The target was L-threonylcarbamoyladenylate synthase from Micromonosporaceae, possibly a single domain of it: MKLIRPDELPLAIEALEAGELVVVPTRRWYMICANACDHVACARIYAGKGRPRSKSLAYILPSLGAADERFIMTPAAIQLASDFWPGDLAMILRWRDSEYAEQHLSVGVPNALVTLDSGLLGQLAGRSRVPIVATTANLSDPSKAFGPADHSSRG

The starting design was a 69-residue minibinder: QELSSKDHHMLIDEPLSKKTLRRILKILENFNDENSKKIRKRIRKILKEHEDDDDDDEEYEIVVEDDDQ

The site combined a helical face of the target (Pro75 to Phe84), a strand (Ala90 to Arg94) and a loop carrying Arg28 and Trp29. The binder's first helix laid Thr20, Arg23, Ile24, Ile27 and Leu28 against the helical face, with Phe31 just beyond. Binder Met10 formed a backbone hydrogen bond with target Ile92, and binder Glu14 and Glu59 made salt bridges to target Arg28. All structures and outcomes here were predicted by computer, not measured in the lab.

## Mutant 1

With E14N, I27K and F31D, predicted binding was far weaker, and no reliable pose emerged. Binder Glu14 had paired with target Arg28, while Ile27 and Phe31 had covered the target helix from Pro75 to Asp83. Charging those two hydrophobic positions probably cost most, though no change was isolated.

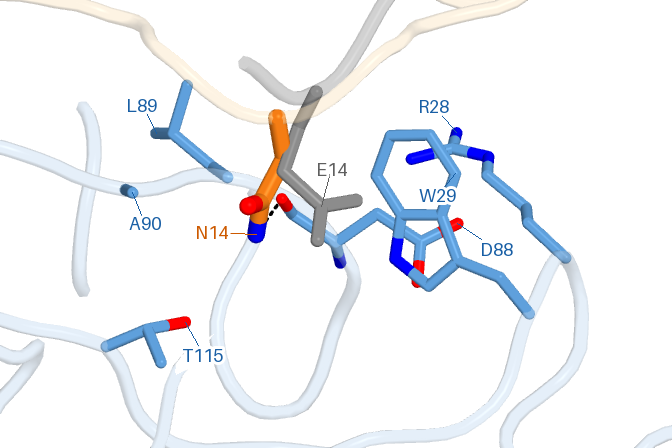
E14N near target Arg28, Trp29 and Asp88, with the old side chain gray, the new one orange and target residues blue. Dashes in these pictures mark polar contacts in a single prediction; some don't hold up in repeat predictions, and the text doesn't count them.

## Mutant 2

L11D and P15R improved the modelled interface and entered the parent sequence. On the binder's strand, Leu11 had only grazed target Ala90, whereas Asp11 packed on target Ile92 and bonded to it backbone to backbone, suggesting altered strand pairing. Binder Arg15 kept proline's backbone bond to target Arg28, and binder Met10 gained contact with target Leu93.

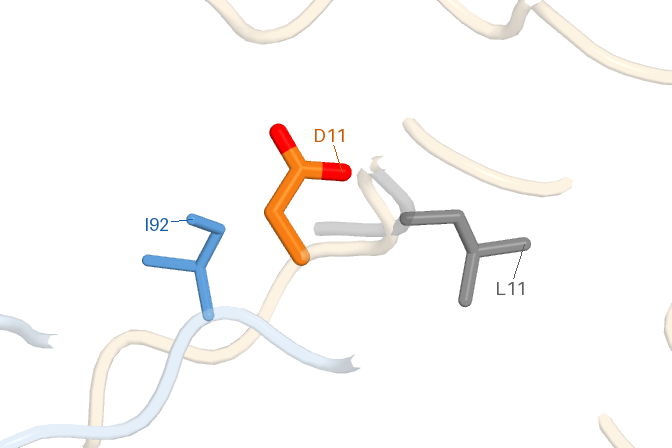
L11D beside target Ile92, with the old binder laid onto the new pose.

## Mutant 3

D13V, R23W and L28V ranked far worse, leaving no dependable pose. Binder Asp13, Arg23 and Leu28 had rested on target Ile92, Phe84 and Leu80, respectively. Valine may have been too short to reach Leu80, and tryptophan too bulky beside Phe84.

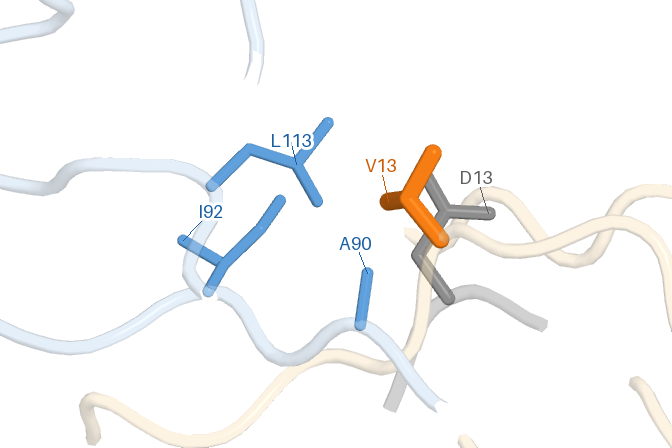
D13V beside target Ala90, Ile92 and Leu113.

## Mutant 4

The modelled interface deteriorated sharply with L16N, I24Q and F31V, and the binder could not be placed confidently. Its Leu16 had touched target Leu89, its Ile24 target Leu80 and Phe84, and its Phe31 target Pro75, Ala76 and Gln79. Two polar amides and a smaller side chain presumably removed too much hydrophobic cover.

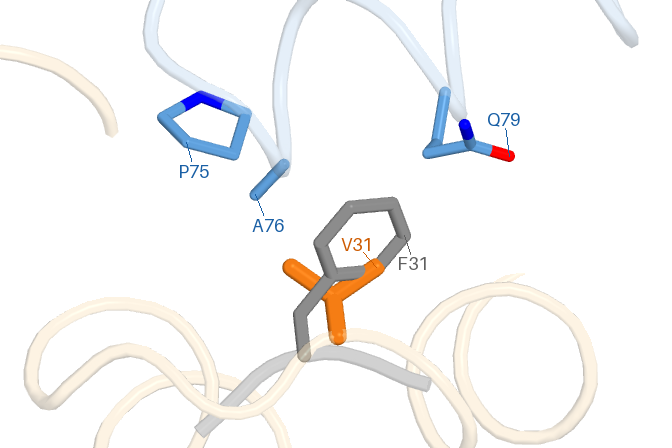
F31V beside target Pro75, Ala76 and Gln79.

## Mutant 5

H9L, L16W and L28Y were far inferior by the score, again without a trustworthy pose. Binder His9 had lain against target Asn111, and the two leucines against target Leu89 and Leu80. Large aromatic rings may not have fitted where leucine did.

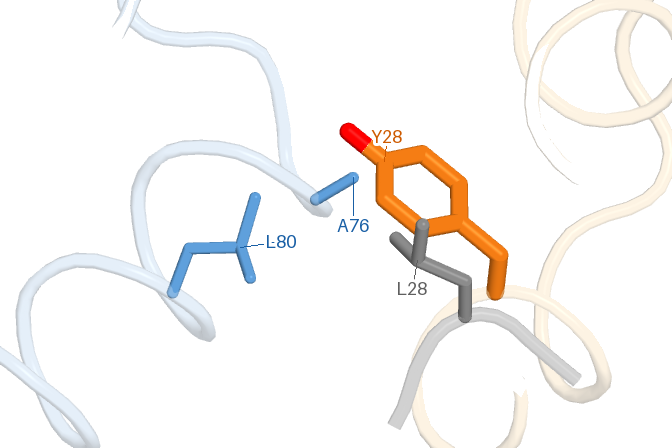
L28Y beside target Ala76 and Leu80.

## Mutant 6

D13A with E65R was expected to hurt. The pose shifted, and binder position 13 exchanged its packing on target Ile92 for a faint touch on target Trp29. Binder Arg65 reached Ile92, where glutamate had made no steady contact, but this apparently did not compensate.

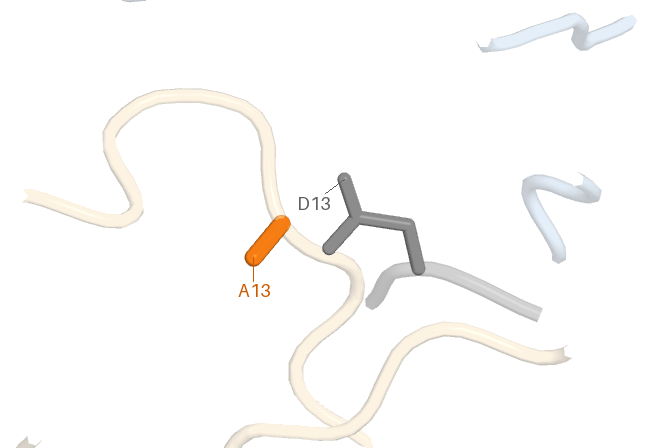
D13A, with the old binder laid onto the new pose and no target residue near enough to draw.

## Mutant 7

Predicted binding was much weaker with D13M, F31Y and S36F, and the pose was uncertain. Binder Asp13 had contacted target Ile92, while Phe31 and, marginally, Ser36 had both met target Ala76. An added hydroxyl and a second ring could have crowded that end of the target helix.

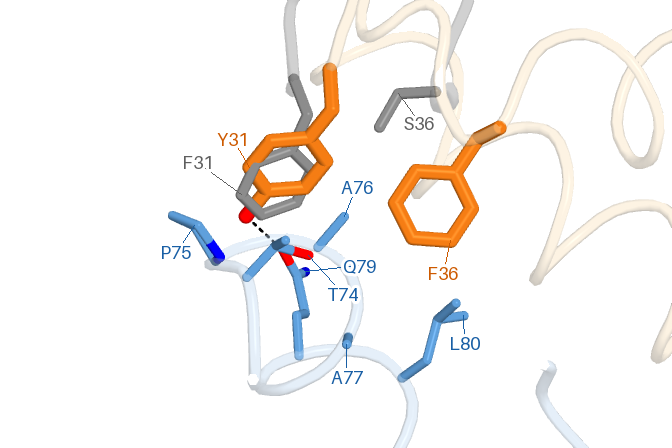
F31Y and S36F near target Pro75, Ala76, Gln79 and Leu80.

## Mutant 8

K6E, M10L and N32D ranked better and were carried forward. Binder Leu10 kept methionine's contacts with target Ala77, Leu80 and Met91 and traded Leu93 for Ala76, so a branched side chain plausibly suited this hydrophobic patch. Binder Glu6 brushed target Arg94, an opposite charge, while position 32 stayed out of contact. Binder His9 gained target Ile92, and binder Leu16 loosened from target Leu89.

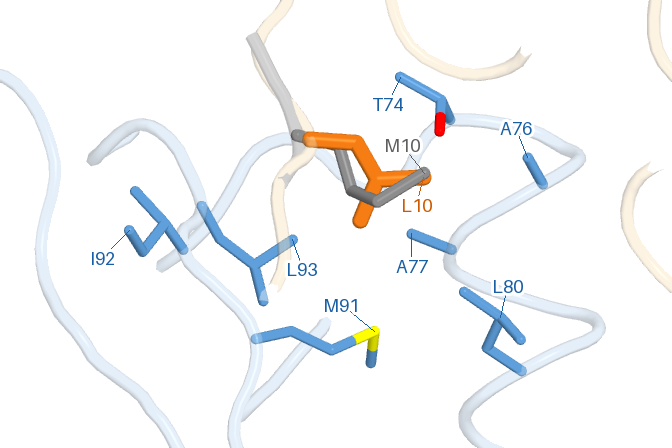
M10L among target Ala76, Ala77, Leu80, Met91 and Leu93.

## Mutant 9

R23N and F31L gave far weaker predicted binding and a different pose. Binder Arg23 had packed on target Phe84 and hydrogen-bonded to the backbone of target Asp83, whereas the shorter asparagine scarcely reached Phe84. Binder Leu31 kept target Pro75 and Ala76 but lost Gln79, suggesting that length mattered at both positions.

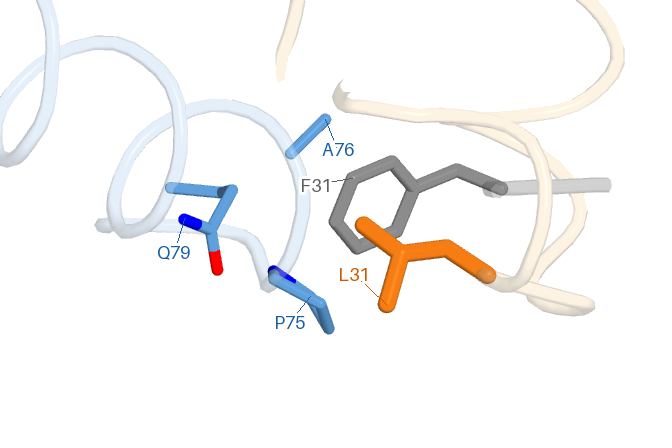
F31L beside target Pro75, Ala76 and Gln79.

## Mutant 10

D13A paired with R40A was inferior by the score. Binder Ala13 only skimmed target Ala90, Ile92 and Leu113, where aspartate had packed on Ile92, and binder His8 and His9 lost contacts too. Position 40, in the binder's second helix, had no steady target contact either way, so any effect there was probably indirect.

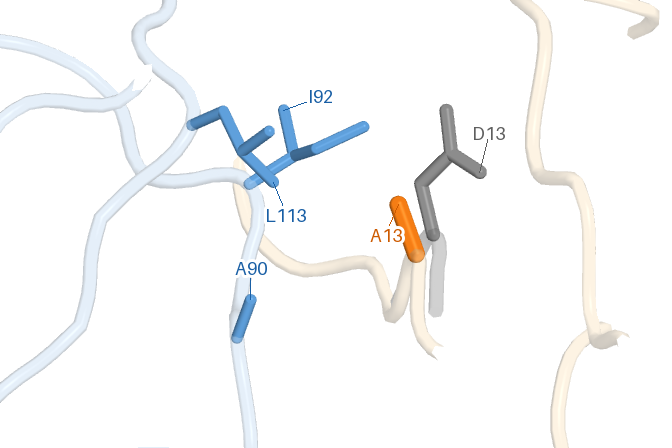
D13A beside target Ala90, Ile92 and Leu113.

## Mutant 11

The modelled interface deteriorated with D11I, R15V and R42K. Binder Ile11 and Val15 preserved the contacts with target Ile92, Arg28 and Trp29, and position 42 remained out of contact. These local contacts did not explain the result, but the pose shifted and binder His9 and Val64 both left Ile92.

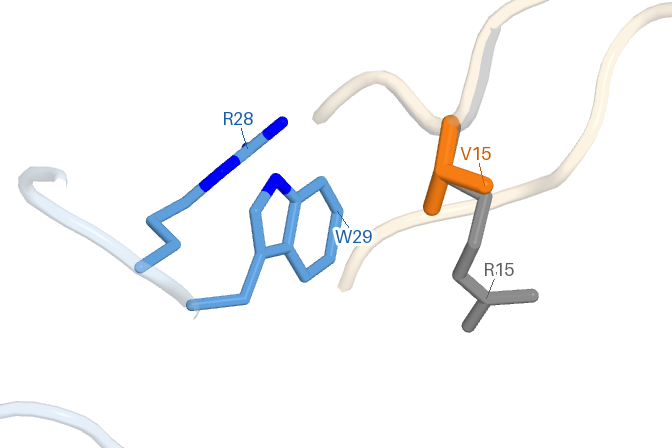
R15V beside target Arg28 and Trp29.

## Mutant 12

L10R, D13Q and R15Q ranked much worse and yielded no credible pose. Binder Asp13 and Arg15 had contacted target Ile92 and the Arg28 loop. The likeliest culprit was Arg10, which put a charge where leucine had nestled among target Ala76, Ala77, Leu80 and Met91.

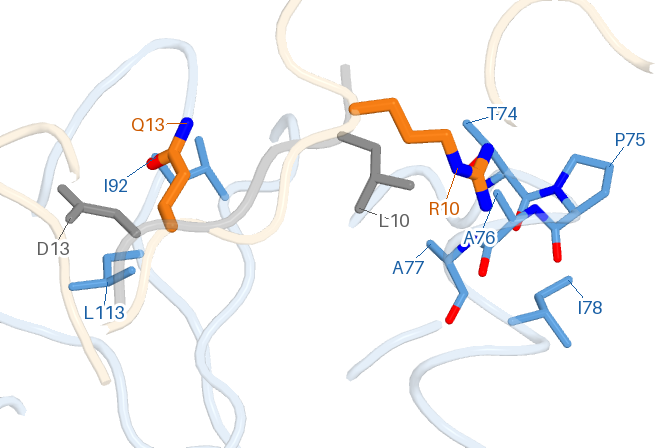
L10R and D13Q near target Ala76, Ala77 and Ile92, with the mutant laid onto the earlier pose.

## Mutant 13

D11I together with E14R was expected to hurt badly. Binder position 14 lost its salt bridge to target Arg28 and brought a positive charge near target Arg51, a likely repulsion. In the shifted pose, binder Ile11 lay on target Leu80 without the backbone bond to Ile92, and binder residues 8 to 10 shed contacts.

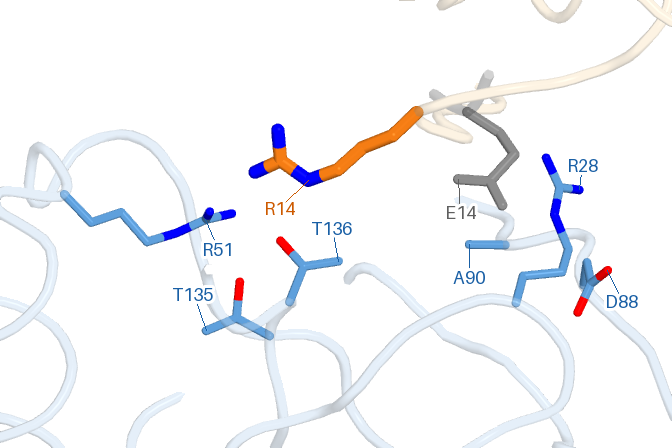
E14R near target Arg28, Arg51 and Asp88.

## Mutant 14

For H8M, D11F and R15M, predicted binding was weaker. Binder Met8 kept target Thr74 and traded Ile72 for Ala77 and Leu93, while Met15 preserved arginine's contacts. Binder Phe11 packed on target Ile92 and Leu113, but the pose moved and the backbone bond to Ile92 disappeared. Extra hydrophobic contact seemed a poor substitute for strand pairing.

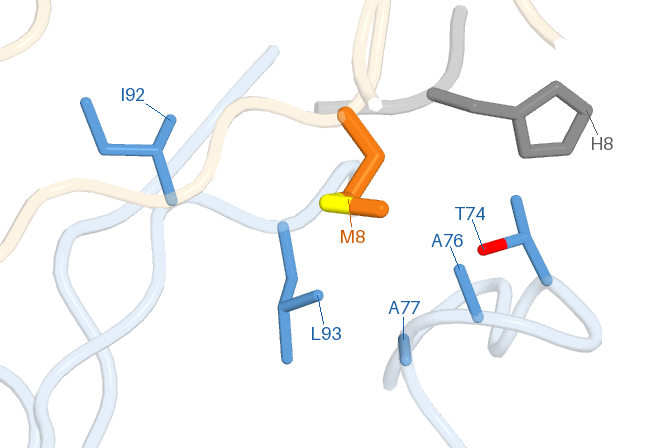
H8M near target Thr74, Ala77 and Leu93, with the old binder laid onto the new pose.

## Mutant 15

L10N, I12Y and L16E proved far inferior by the score, with no reliable placement. Binder Leu10 had occupied the patch around target Met91, while Ile12 and, lightly, Leu16 had met target Leu89. Polar groups probably suited neither nonpolar surface.

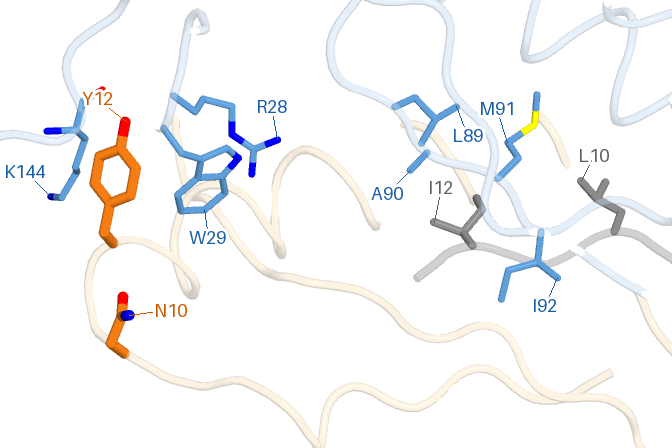
L10N and I12Y near target Leu89, Met91 and Ile92, with the mutant laid onto the earlier pose.

## Mutant 16

D7E, D13A and E14G made predicted binding stronger and joined the parent sequence. Binder Ala13 gave up packing on target Ile92 for a backbone bond with target Ala90, extending the strand pairing. Binder Leu16 regained target Leu89, Leu10 left target Leu80, and position 7 stayed peripheral. The gain came despite losing Glu14's salt bridge and bringing binder Arg15 near the like-charged target Arg28. Since D13A had appeared in two worse-ranked mutants, flexible Gly14 may have enabled the new bond.

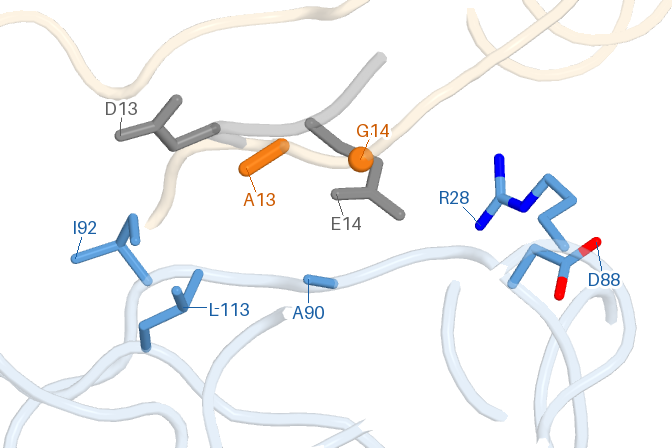
D13A and E14G near target Arg28, Asp88, Ala90 and Ile92.

## Mutant 17

T20V and I27Y ranked far worse. Binder Val20 packed on target Phe84 as threonine had. Binder Tyr27 retained target Gln79, Asp83 and Phe84 but lost Leu80, so the ring perhaps fitted less snugly than isoleucine.

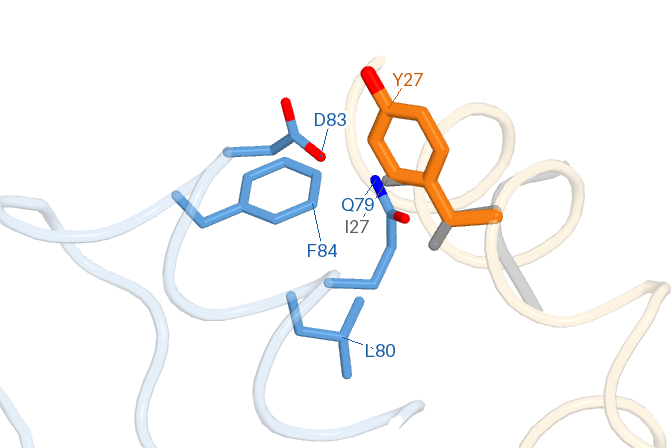
I27Y against target Gln79, Leu80, Asp83 and Phe84.

## Mutant 18

I27V, E61T and E65R left predicted binding about unchanged, and the parent sequence stayed. Binder Val27 held target Gln79 and Leu80 but lost Asp83 and Phe84, and binder Ile24 slipped off Leu80. Binder Thr61 and Arg65, at formerly free positions, grazed target Arg28 and packed on target Ile92, respectively. Gains and losses may have cancelled.

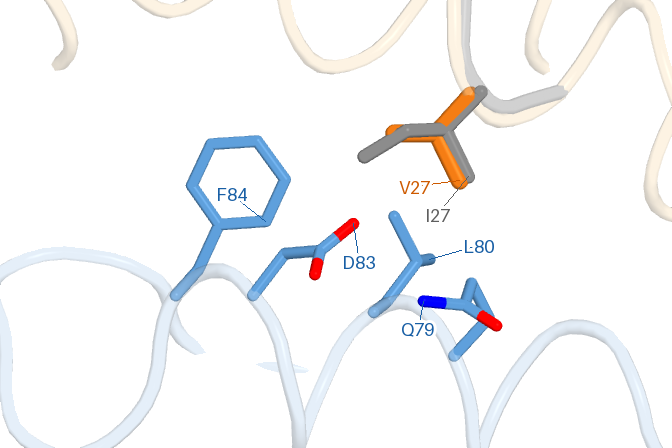
I27V against target Gln79, Leu80, Asp83 and Phe84.

## Mutant 19

H8R, E65R and D66K ranked level with the parent sequence and were not kept. Binder Arg8 only brushed target Thr74 and Pro75, where histidine had packed on Thr74. Positions 65 and 66 made no steady contact, which probably explained why reversing their charges mattered little.

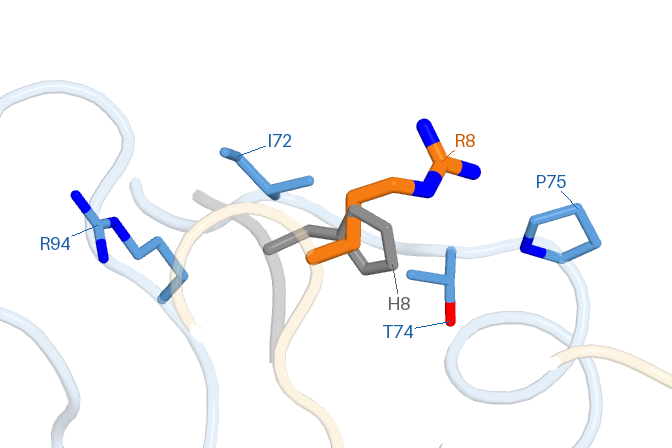
H8R near target Thr74 and Pro75.

## What the predictions favored

The best design was mutant 16, which carried K6E, D7E, M10L, L11D, D13A, E14G, P15R and N32D. It ranked far better than the start, with a confidently predicted interface: QELSSEEHHLDIAGRLSKKTLRRILKILENFDDENSKKIRKRIRKILKEHEDDDDDDEEYEIVVEDDDQ

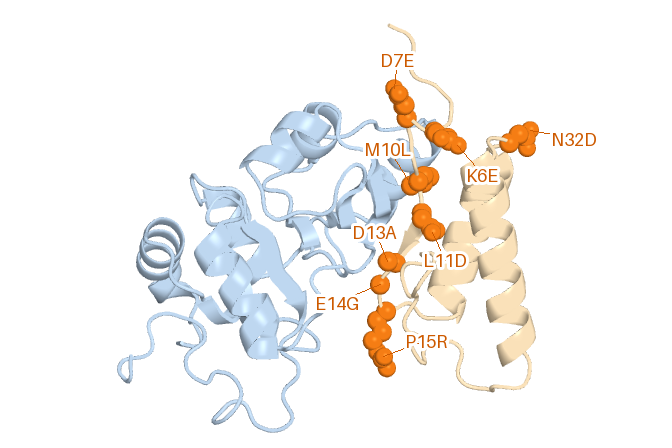
The final complex, with the target pale blue, the binder pale orange and side chains differing from the start as orange spheres.

The predictions favored a binder strand paired through its backbone, with Asp11 bonded to target Ile92 and Ala13 to target Ala90, followed by glycine at 14. They favored leucine at binder position 10 against target Ala76, Ala77 and Met91, and aliphatic side chains at 12 and 16 over target Leu89. Binder Arg15 and Glu59 engaged the target's Arg28 loop.

On the target's helical face, the preferred binder set was Thr20 and a long Arg23 over Phe84, Ile24, Ile27 and Leu28 around Leu80, and Phe31 across Pro75, Ala76 and Gln79. Most changes came in groups, so individual blame remained uncertain. Still, the predictions argued against polar or charged residues at binder positions 10, 16, 24, 27 and 31, bulky rings at 16, 23, 27 and 28, arginine at 14, and any replacement tried for Phe31.